Side-chain changes in a minibinder against a Sulfobacillus BadM/Rrf2 regulator

The target is a transcriptional regulator of the BadM/Rrf2 family from Sulfobacillus.

Target sequence: MFKLSSGFKSGLRILALLGESPLGTPVSISVMTPRLGLSDKYLEQLLMILKRAGLVRSTRGANGGFTLARPAEDISLLDIMKALQGPIEFCDCGHQECQDCVRPEIWKALELCVGNTLASISLAHLISQESFHVMAHSVVLPDAPVWRDGAGI

Starting binder sequence: SDAEEEAERRAVAWVRRRERRALRLLAIFKRRYGLSDKTYNKARRNLIDAFAAIVRLLRRRRGDDDQ

Modelled complex:
Amino acid sequence: MFKLSSGFKSGLRILALLGESPLGTPVSISVMTPRLGLSDKYLEQLLMILKRAGLVRSTRGANGGFTLARPAEDISLLDIMKALQGPIEFCDCGHQECQDCVRPEIWKALELCVGNTLASISLAHLISQESFHVMAHSVVLPDAPVWRDGAGI
Amino acid sequence: SDAEEEAERRAVAWVRRRERRALRLLAIFKRRYGLSDKTYNKARRNLIDAFAAIVRLLRRRRGDDDQ
């Protein structure tokens, strides 16, 4: 059953907070903790994951903290999901009790439909809350004329 | 505001169109590849749950879901 994890939701709140801060101004853990209601330890764990995924940068020193690694409009919900929850998978058979070799192709196509949707939604859209725009450079995959033509995917 | 509500409605509608296309694709796969009812129903629930989760992100509540 597909579900957005608590880690994903918490990481999204961290990233939104960083995106709302003045450009390039680090935000310290001591500032984030009371605003997010997360423990220092859990927040540190999430920030390290986000840093390893290239979504945040850290700055050392007394005035240090964390910033987004790139503009909020260049961070998709798919980027965030991959970092915090992992790849989208619809088949739970691992490698296994699938009855038909064509099933991997089926699951991949469905996963791409969900993934393409997430890839089209930026962090900036969630921060602004005033308008919605599809990210212009999202991968366009088999959600278009496949059904009408009956041709290959 | 009214502008925020309209933007939310447009974003949700856009996601719902993607959901409908994914469900149609699954129905085509069921017929073409002979998916069992069990497998079809599980995949259908997974698609519905995935798109519902995306819609919830777009609908950010004023009180939000912190804690």

All structures and effects on binding described here are computed predictions, not measurements.

The first mutant changes the starting binder by I28V and I54V, and is disfavored by the calculation. In the binder's second helix, I54 rests against target T117 and L118, whereas valine only grazes target L77, L118 and I121. In the first helix, position 28 loses a faint contact with target W147. Each change removes one carbon, so looser packing is a plausible cause.

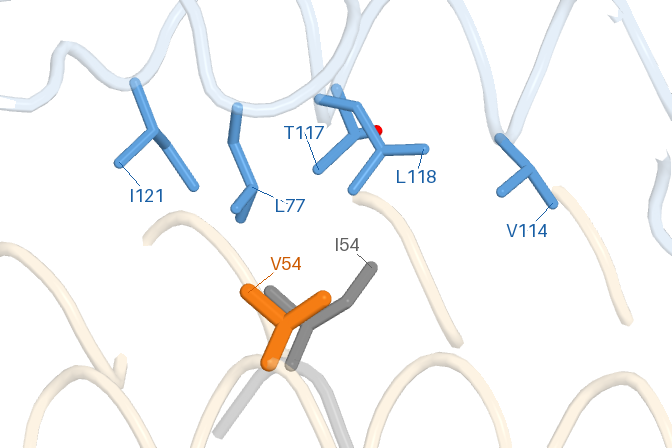
I54V is shown with the old side chain in gray, the new one in orange and target L77, V114, T117, L118 and I121 in blue. Dashes in these pictures mark polar contacts in a single prediction; the text follows the consensus of the predictions, so the two can differ.

R20Y with A50T is strongly disfavored. Binder R20 has no stable contact, but A50, in the second helix, lies against target F2 and V114, where a branched threonine may not fit. The mutant cannot be placed reliably on the target, so this inference rests on the old contacts alone.

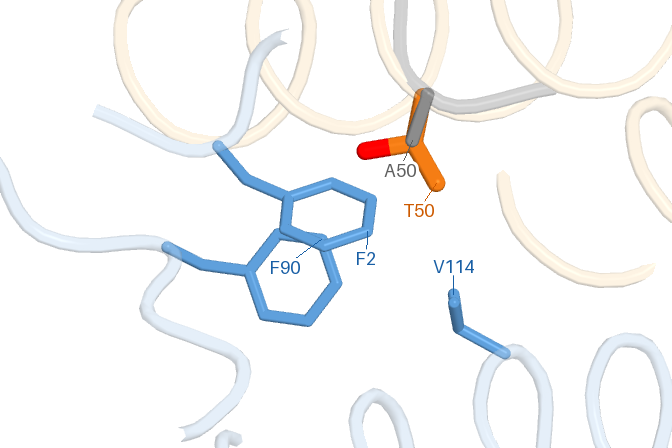
A50T is shown with target F2, F90 and V114.

Combining R18F and L57F gives a mutant that the calculation strongly disfavors. In the starting binder, R18 brushes target T117 and L57 meets target L4 and F8. Two rigid aromatic rings may be hard to accommodate, but no dependable complex is predicted from which to judge either.

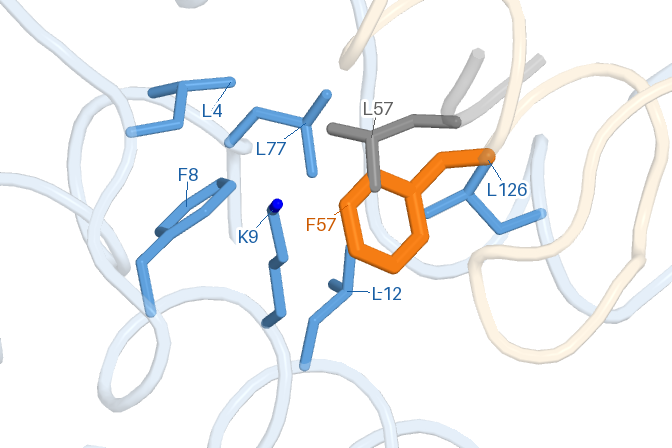
L57F is shown among target L4, F8, K9, L12, L77 and L126.

The mutant carrying R21L and S36E is disfavored. Neither position 21 in the binder's first helix nor position 36 in its connecting loop holds a lasting contact with the target, before or after. The contacts do not explain this result.

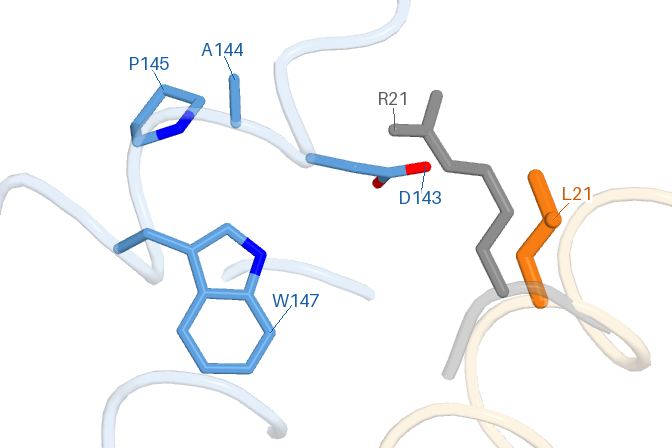
R21L is shown with target D143, A144, P145 and W147.

Y33L and I54L together are strongly disfavored. Binder Y33 originally lies against target I106, and binder I54 against target T117 and L118; the mutant's placement is uncertain. Leucine keeps both sites hydrophobic but removes a ring at one and moves a branch at the other, which suggests that shape matters at one or both.

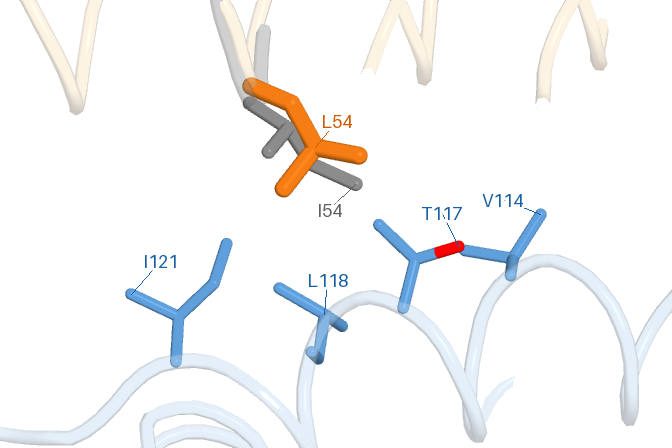
I54L, overlaid on the earlier design's placement, is shown with target V114, T117, L118 and I121.

When F29L accompanies L57F, the mutant is strongly disfavored. The changes alter the binder's contacts with target I106 and A109 at position 29 and with target L4 and F8 at position 57, and no reliable arrangement emerges. L57F has now appeared in two such mutants, which casts suspicion on it without isolating it.

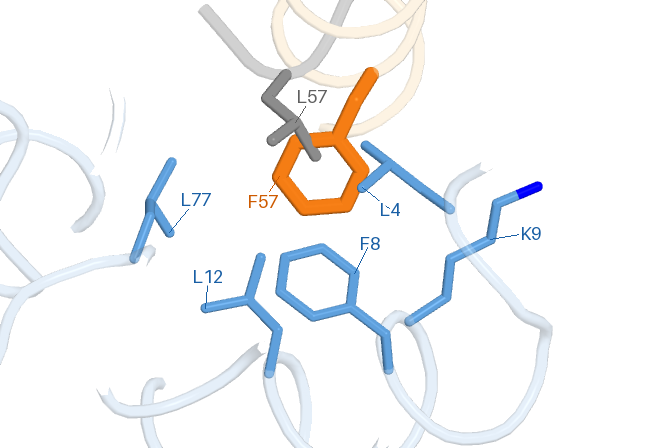
L57F is shown with target L4, F8, K9, L12 and L77.

N46V paired with I54W is strongly disfavored by the calculation. Binder N46 hydrogen-bonds to the backbone of target M1 and F90, which a valine side chain cannot do, and tryptophan is much bulkier than the isoleucine beside target T117 and L118. Either could explain why the mutant finds no well-defined place on the target.

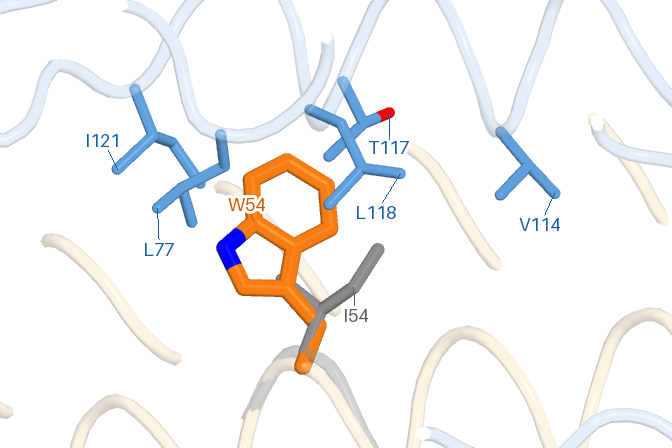
I54W, superimposed on the earlier design, is shown with target L77, V114, T117, L118 and I121.

Introducing L25E and R32E into the first helix is strongly disfavored. Binder L25 lies against the hydrophobic target residues L110 and W147, while R32 has no regular partner. A carboxylate is generally a poor match for such a surface, and the pair also lowers the binder's positive charge, but the predicted complex is too uncertain to support either explanation.

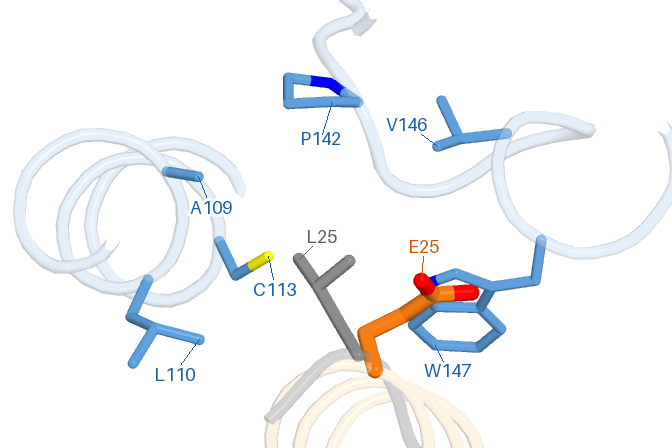
L25E, overlaid on the earlier design, is shown with target A109, L110, C113, P142, V146 and W147.

The A22L and F51Q mutant is strongly disfavored. Binder A22 faces target C113, and binder F51 covers the neighboring target V114 and T117. The new contacts cannot be assigned with confidence, although crowding at the first site and loss of nonpolar surface at the second are both plausible.

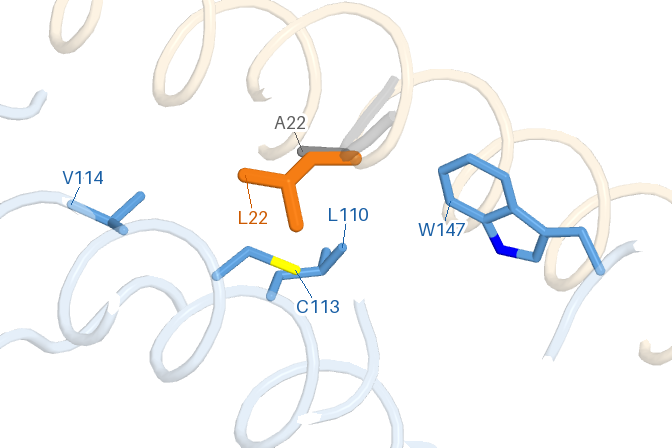
A22L, superimposed on the earlier design, is shown with target L110, C113, V114 and W147.

L25E, this time with D65T, is neither favored nor disfavored, and the starting binder remains the best design so far. E25 loses target L110 and only skims target A144, P145 and W147, while T65 in the binder's tail lightly meets target R13. Glutamate can thus be tolerated at position 25, so the earlier penalty may stem from R32E or from the two acidic changes combined.

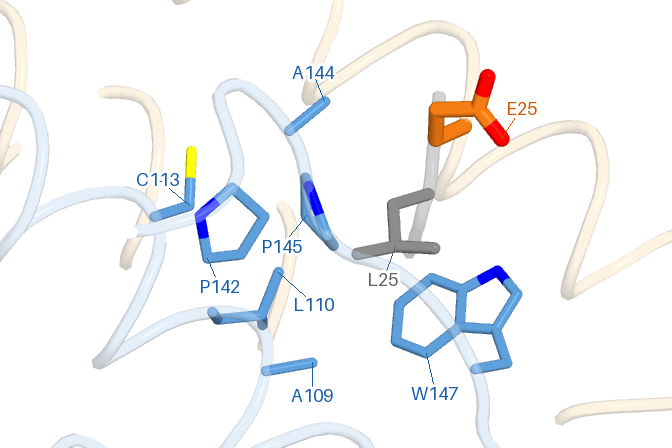
L25E is shown with target A109, L110, C113, P142, A144, P145 and W147.

R21A with A52S is favored by the calculation, and both changes are carried forward in the new best design so far. The two binder positions, one in each helix, make no persistent contact with the target in either form. The contacts therefore offer no reason for the gain, and neither change can be credited alone.

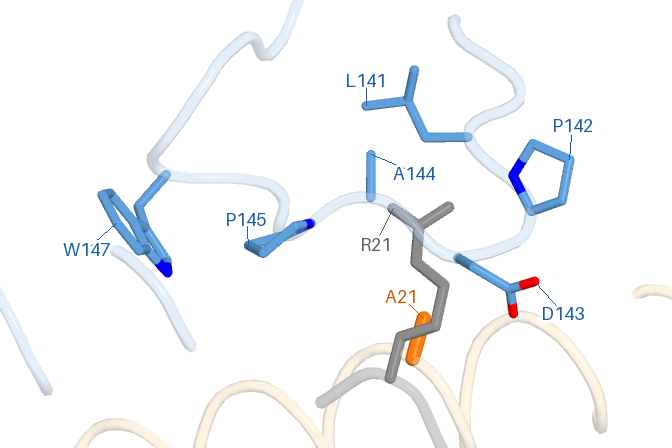
R21A is shown with target L141, P142, D143, A144, P145 and W147.

Adding F29L and T39K is strongly favored, and this mutant becomes the best design so far. Binder L29 keeps target I106 and exchanges target A109 and L110 for W147. In the second helix, K39 retains the contact with target W107 and also reaches target D100; a long aliphatic chain ending in a positive charge may suit these aromatic and acidic neighbors. The binder shifts as well, so that its E4 hydrogen-bonds to target Q129 and its A7 and R10 meet target F132 and A136. The two contributions cannot be separated, but F29L, strongly disfavored alongside L57F, is evidently acceptable here.

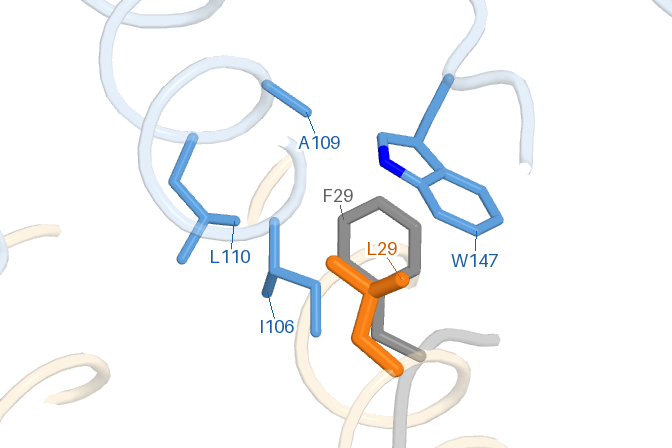
F29L is shown with target I106, A109, L110 and W147.

On this background, I28R with L57I is favored, and both changes join the best design so far. Binder position 28 has no stable contact before or after. I57 keeps target L4 and F8 and adds target L77 and L126, although binder F51 loses target C113. Isoleucine's branching may fit this hydrophobic cluster better than leucine's, but an indirect contribution from R28 cannot be excluded.

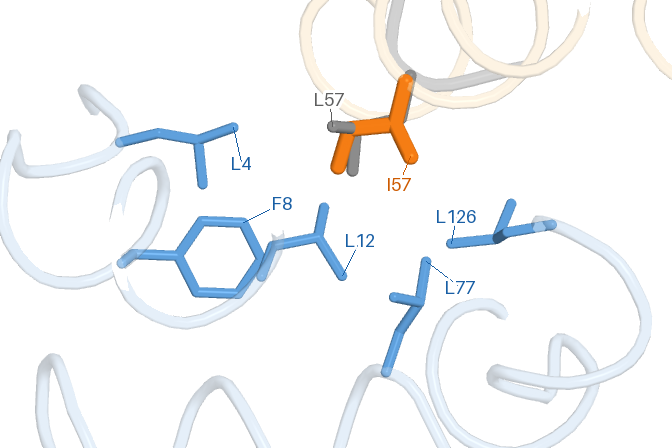
L57I is shown among target L4, F8, L12, L77 and L126.

K42A and I57F yield a mutant that the calculation disfavors. Alanine removes the salt bridge between binder K42 and target D92. F57 keeps target L126 but leaves target L4, F8 and L77 for K9 and L12. The binder moves, and its N46 loses a hydrogen bond to the backbone of target M1. Both the missing charge pair and an oversized ring could contribute.

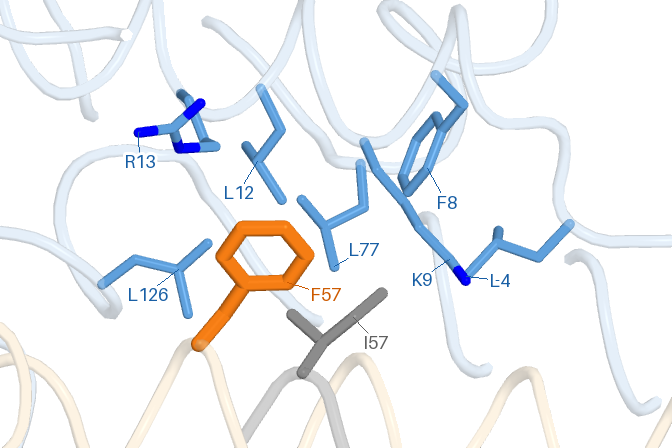
I57F is shown with target L4, F8, K9, L12, R13, L77 and L126.

A11M with R18L, both in the first helix, is strongly disfavored. Methionine extends beyond target F132 to target I121 and H125, while L18 still touches target T117 but lacks arginine's hydrogen bond to it. The binder repositions, gaining some contacts but parting its A7 from target F132 and its R10 from target A136 and H137. The added contacts apparently do not make up for those lost.

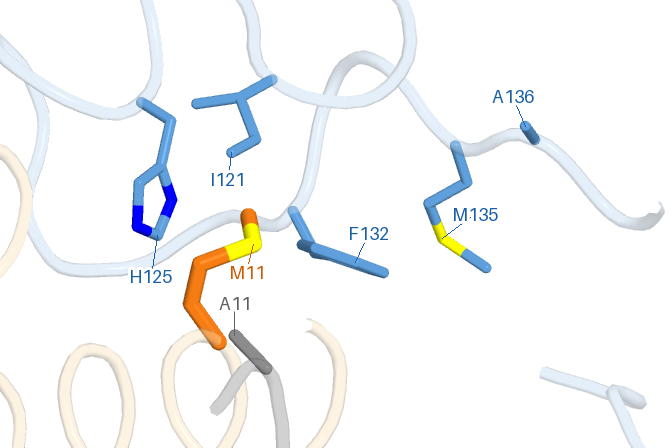
A11M is shown with target I121, H125, F132, M135 and A136.

The combination of A22L and L35Y is strongly disfavored relative to the best design so far. L22 meets target C113 just as alanine does, and in the binder's loop Y35 keeps target W107 but loses target V102. Binder L26 also leaves target L110, and binder N46 loses its hydrogen bonds to the backbone of target M1 and F2. One or both larger side chains may prevent a close approach.

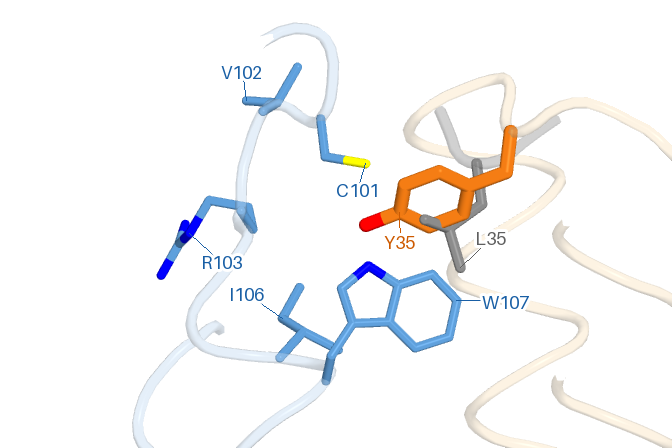
L35Y is shown with target C101, V102, R103, I106 and W107.

With Y33L and I57V, the mutant is disfavored. L33 preserves tyrosine's contacts with target R103 and I106. V57 holds target L77 and L126 but loses target L4 and F8, suggesting that it is too short to span the cluster. Binder R60 also comes near target K9, a potentially repulsive pairing of positive charges.

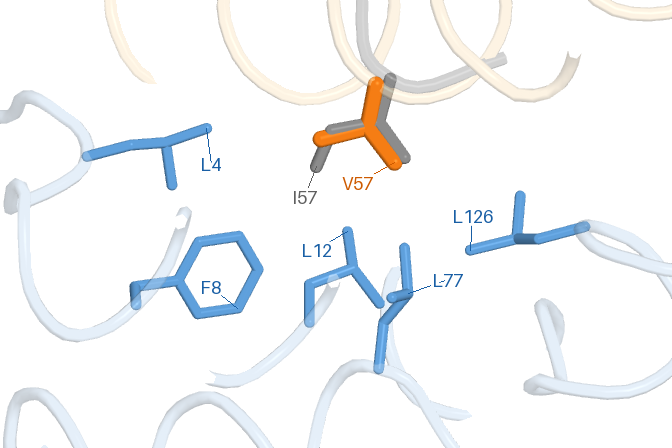
I57V is shown among target L4, F8, L12, L77 and L126.

Y33L together with K39L is disfavored by the calculation. Here L33 touches target I106 but not R103, and L39 keeps target W107 while trading target C101 for D100. Binder K42 also loses its close packing against target D92. Removing a positive charge near these aspartates may be costly, although Y33L, disfavored with every partner tried, could equally be responsible.

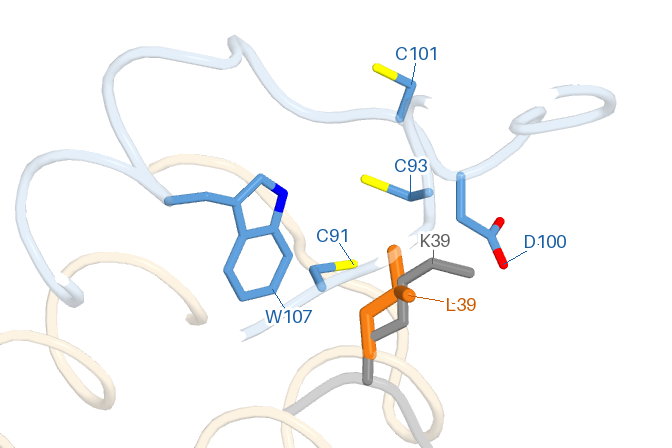
K39L is shown with target C91, C93, D100, C101 and W107.

The best design overall carries R21A, I28R, F29L, T39K, A52S and L57I. It is strongly favored over the starting binder, and its interface is predicted with confidence.

Final binder sequence: SDAEEEAERRAVAWVRRRERAALRLLARLKRRYGLSDKKYNKARRNLIDAFSAIVRILRRRRGDDDQ

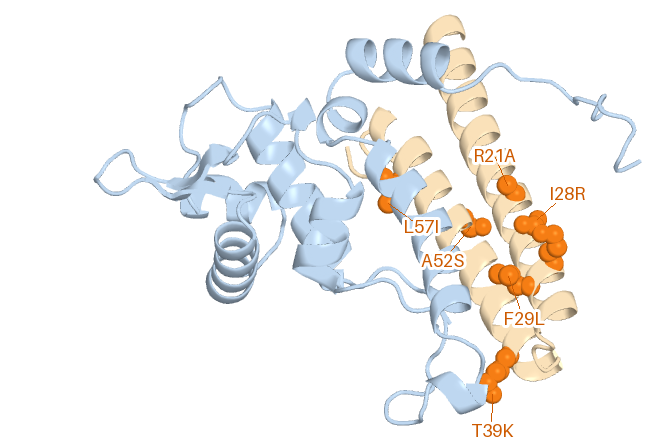
The whole final complex is shown with the target in pale blue, the binder in pale orange and the side chains that differ from the start as orange spheres.

The predictions favor a binder whose two helices present a closely fitted hydrophobic face. In the second helix, F51 and I54 cover target V114, T117 and L118, and I57 spans target L4, F8, L77 and L126. In the first helix and loop, W14 lies across target T117, S120 and I121, L29 and Y33 meet target I106, and L35 meets target V102 and W107. Alanines at binder positions 11, 22 and 50 sit against target F132, C113 and F2, respectively. Polar side chains complete the modelled interface: binder R18 hydrogen-bonds to target T117 and binder N46 to the target's N-terminal backbone, while binder K42 pairs with target D92 and binder K39 lies along target W107.

Because every mutant carries two changes, preferences at single positions remain inferences. With that limit, the predictions favor isoleucine at binder positions 54 and 57, tyrosine at 33, and leucine at 29 together with lysine at 39. They argue against enlarging the three alanines or L35, placing aromatic rings or the shorter valine at 54 or 57, making position 51 polar, and giving up the hydrogen bonds or salt bridge at 18, 42 and 46.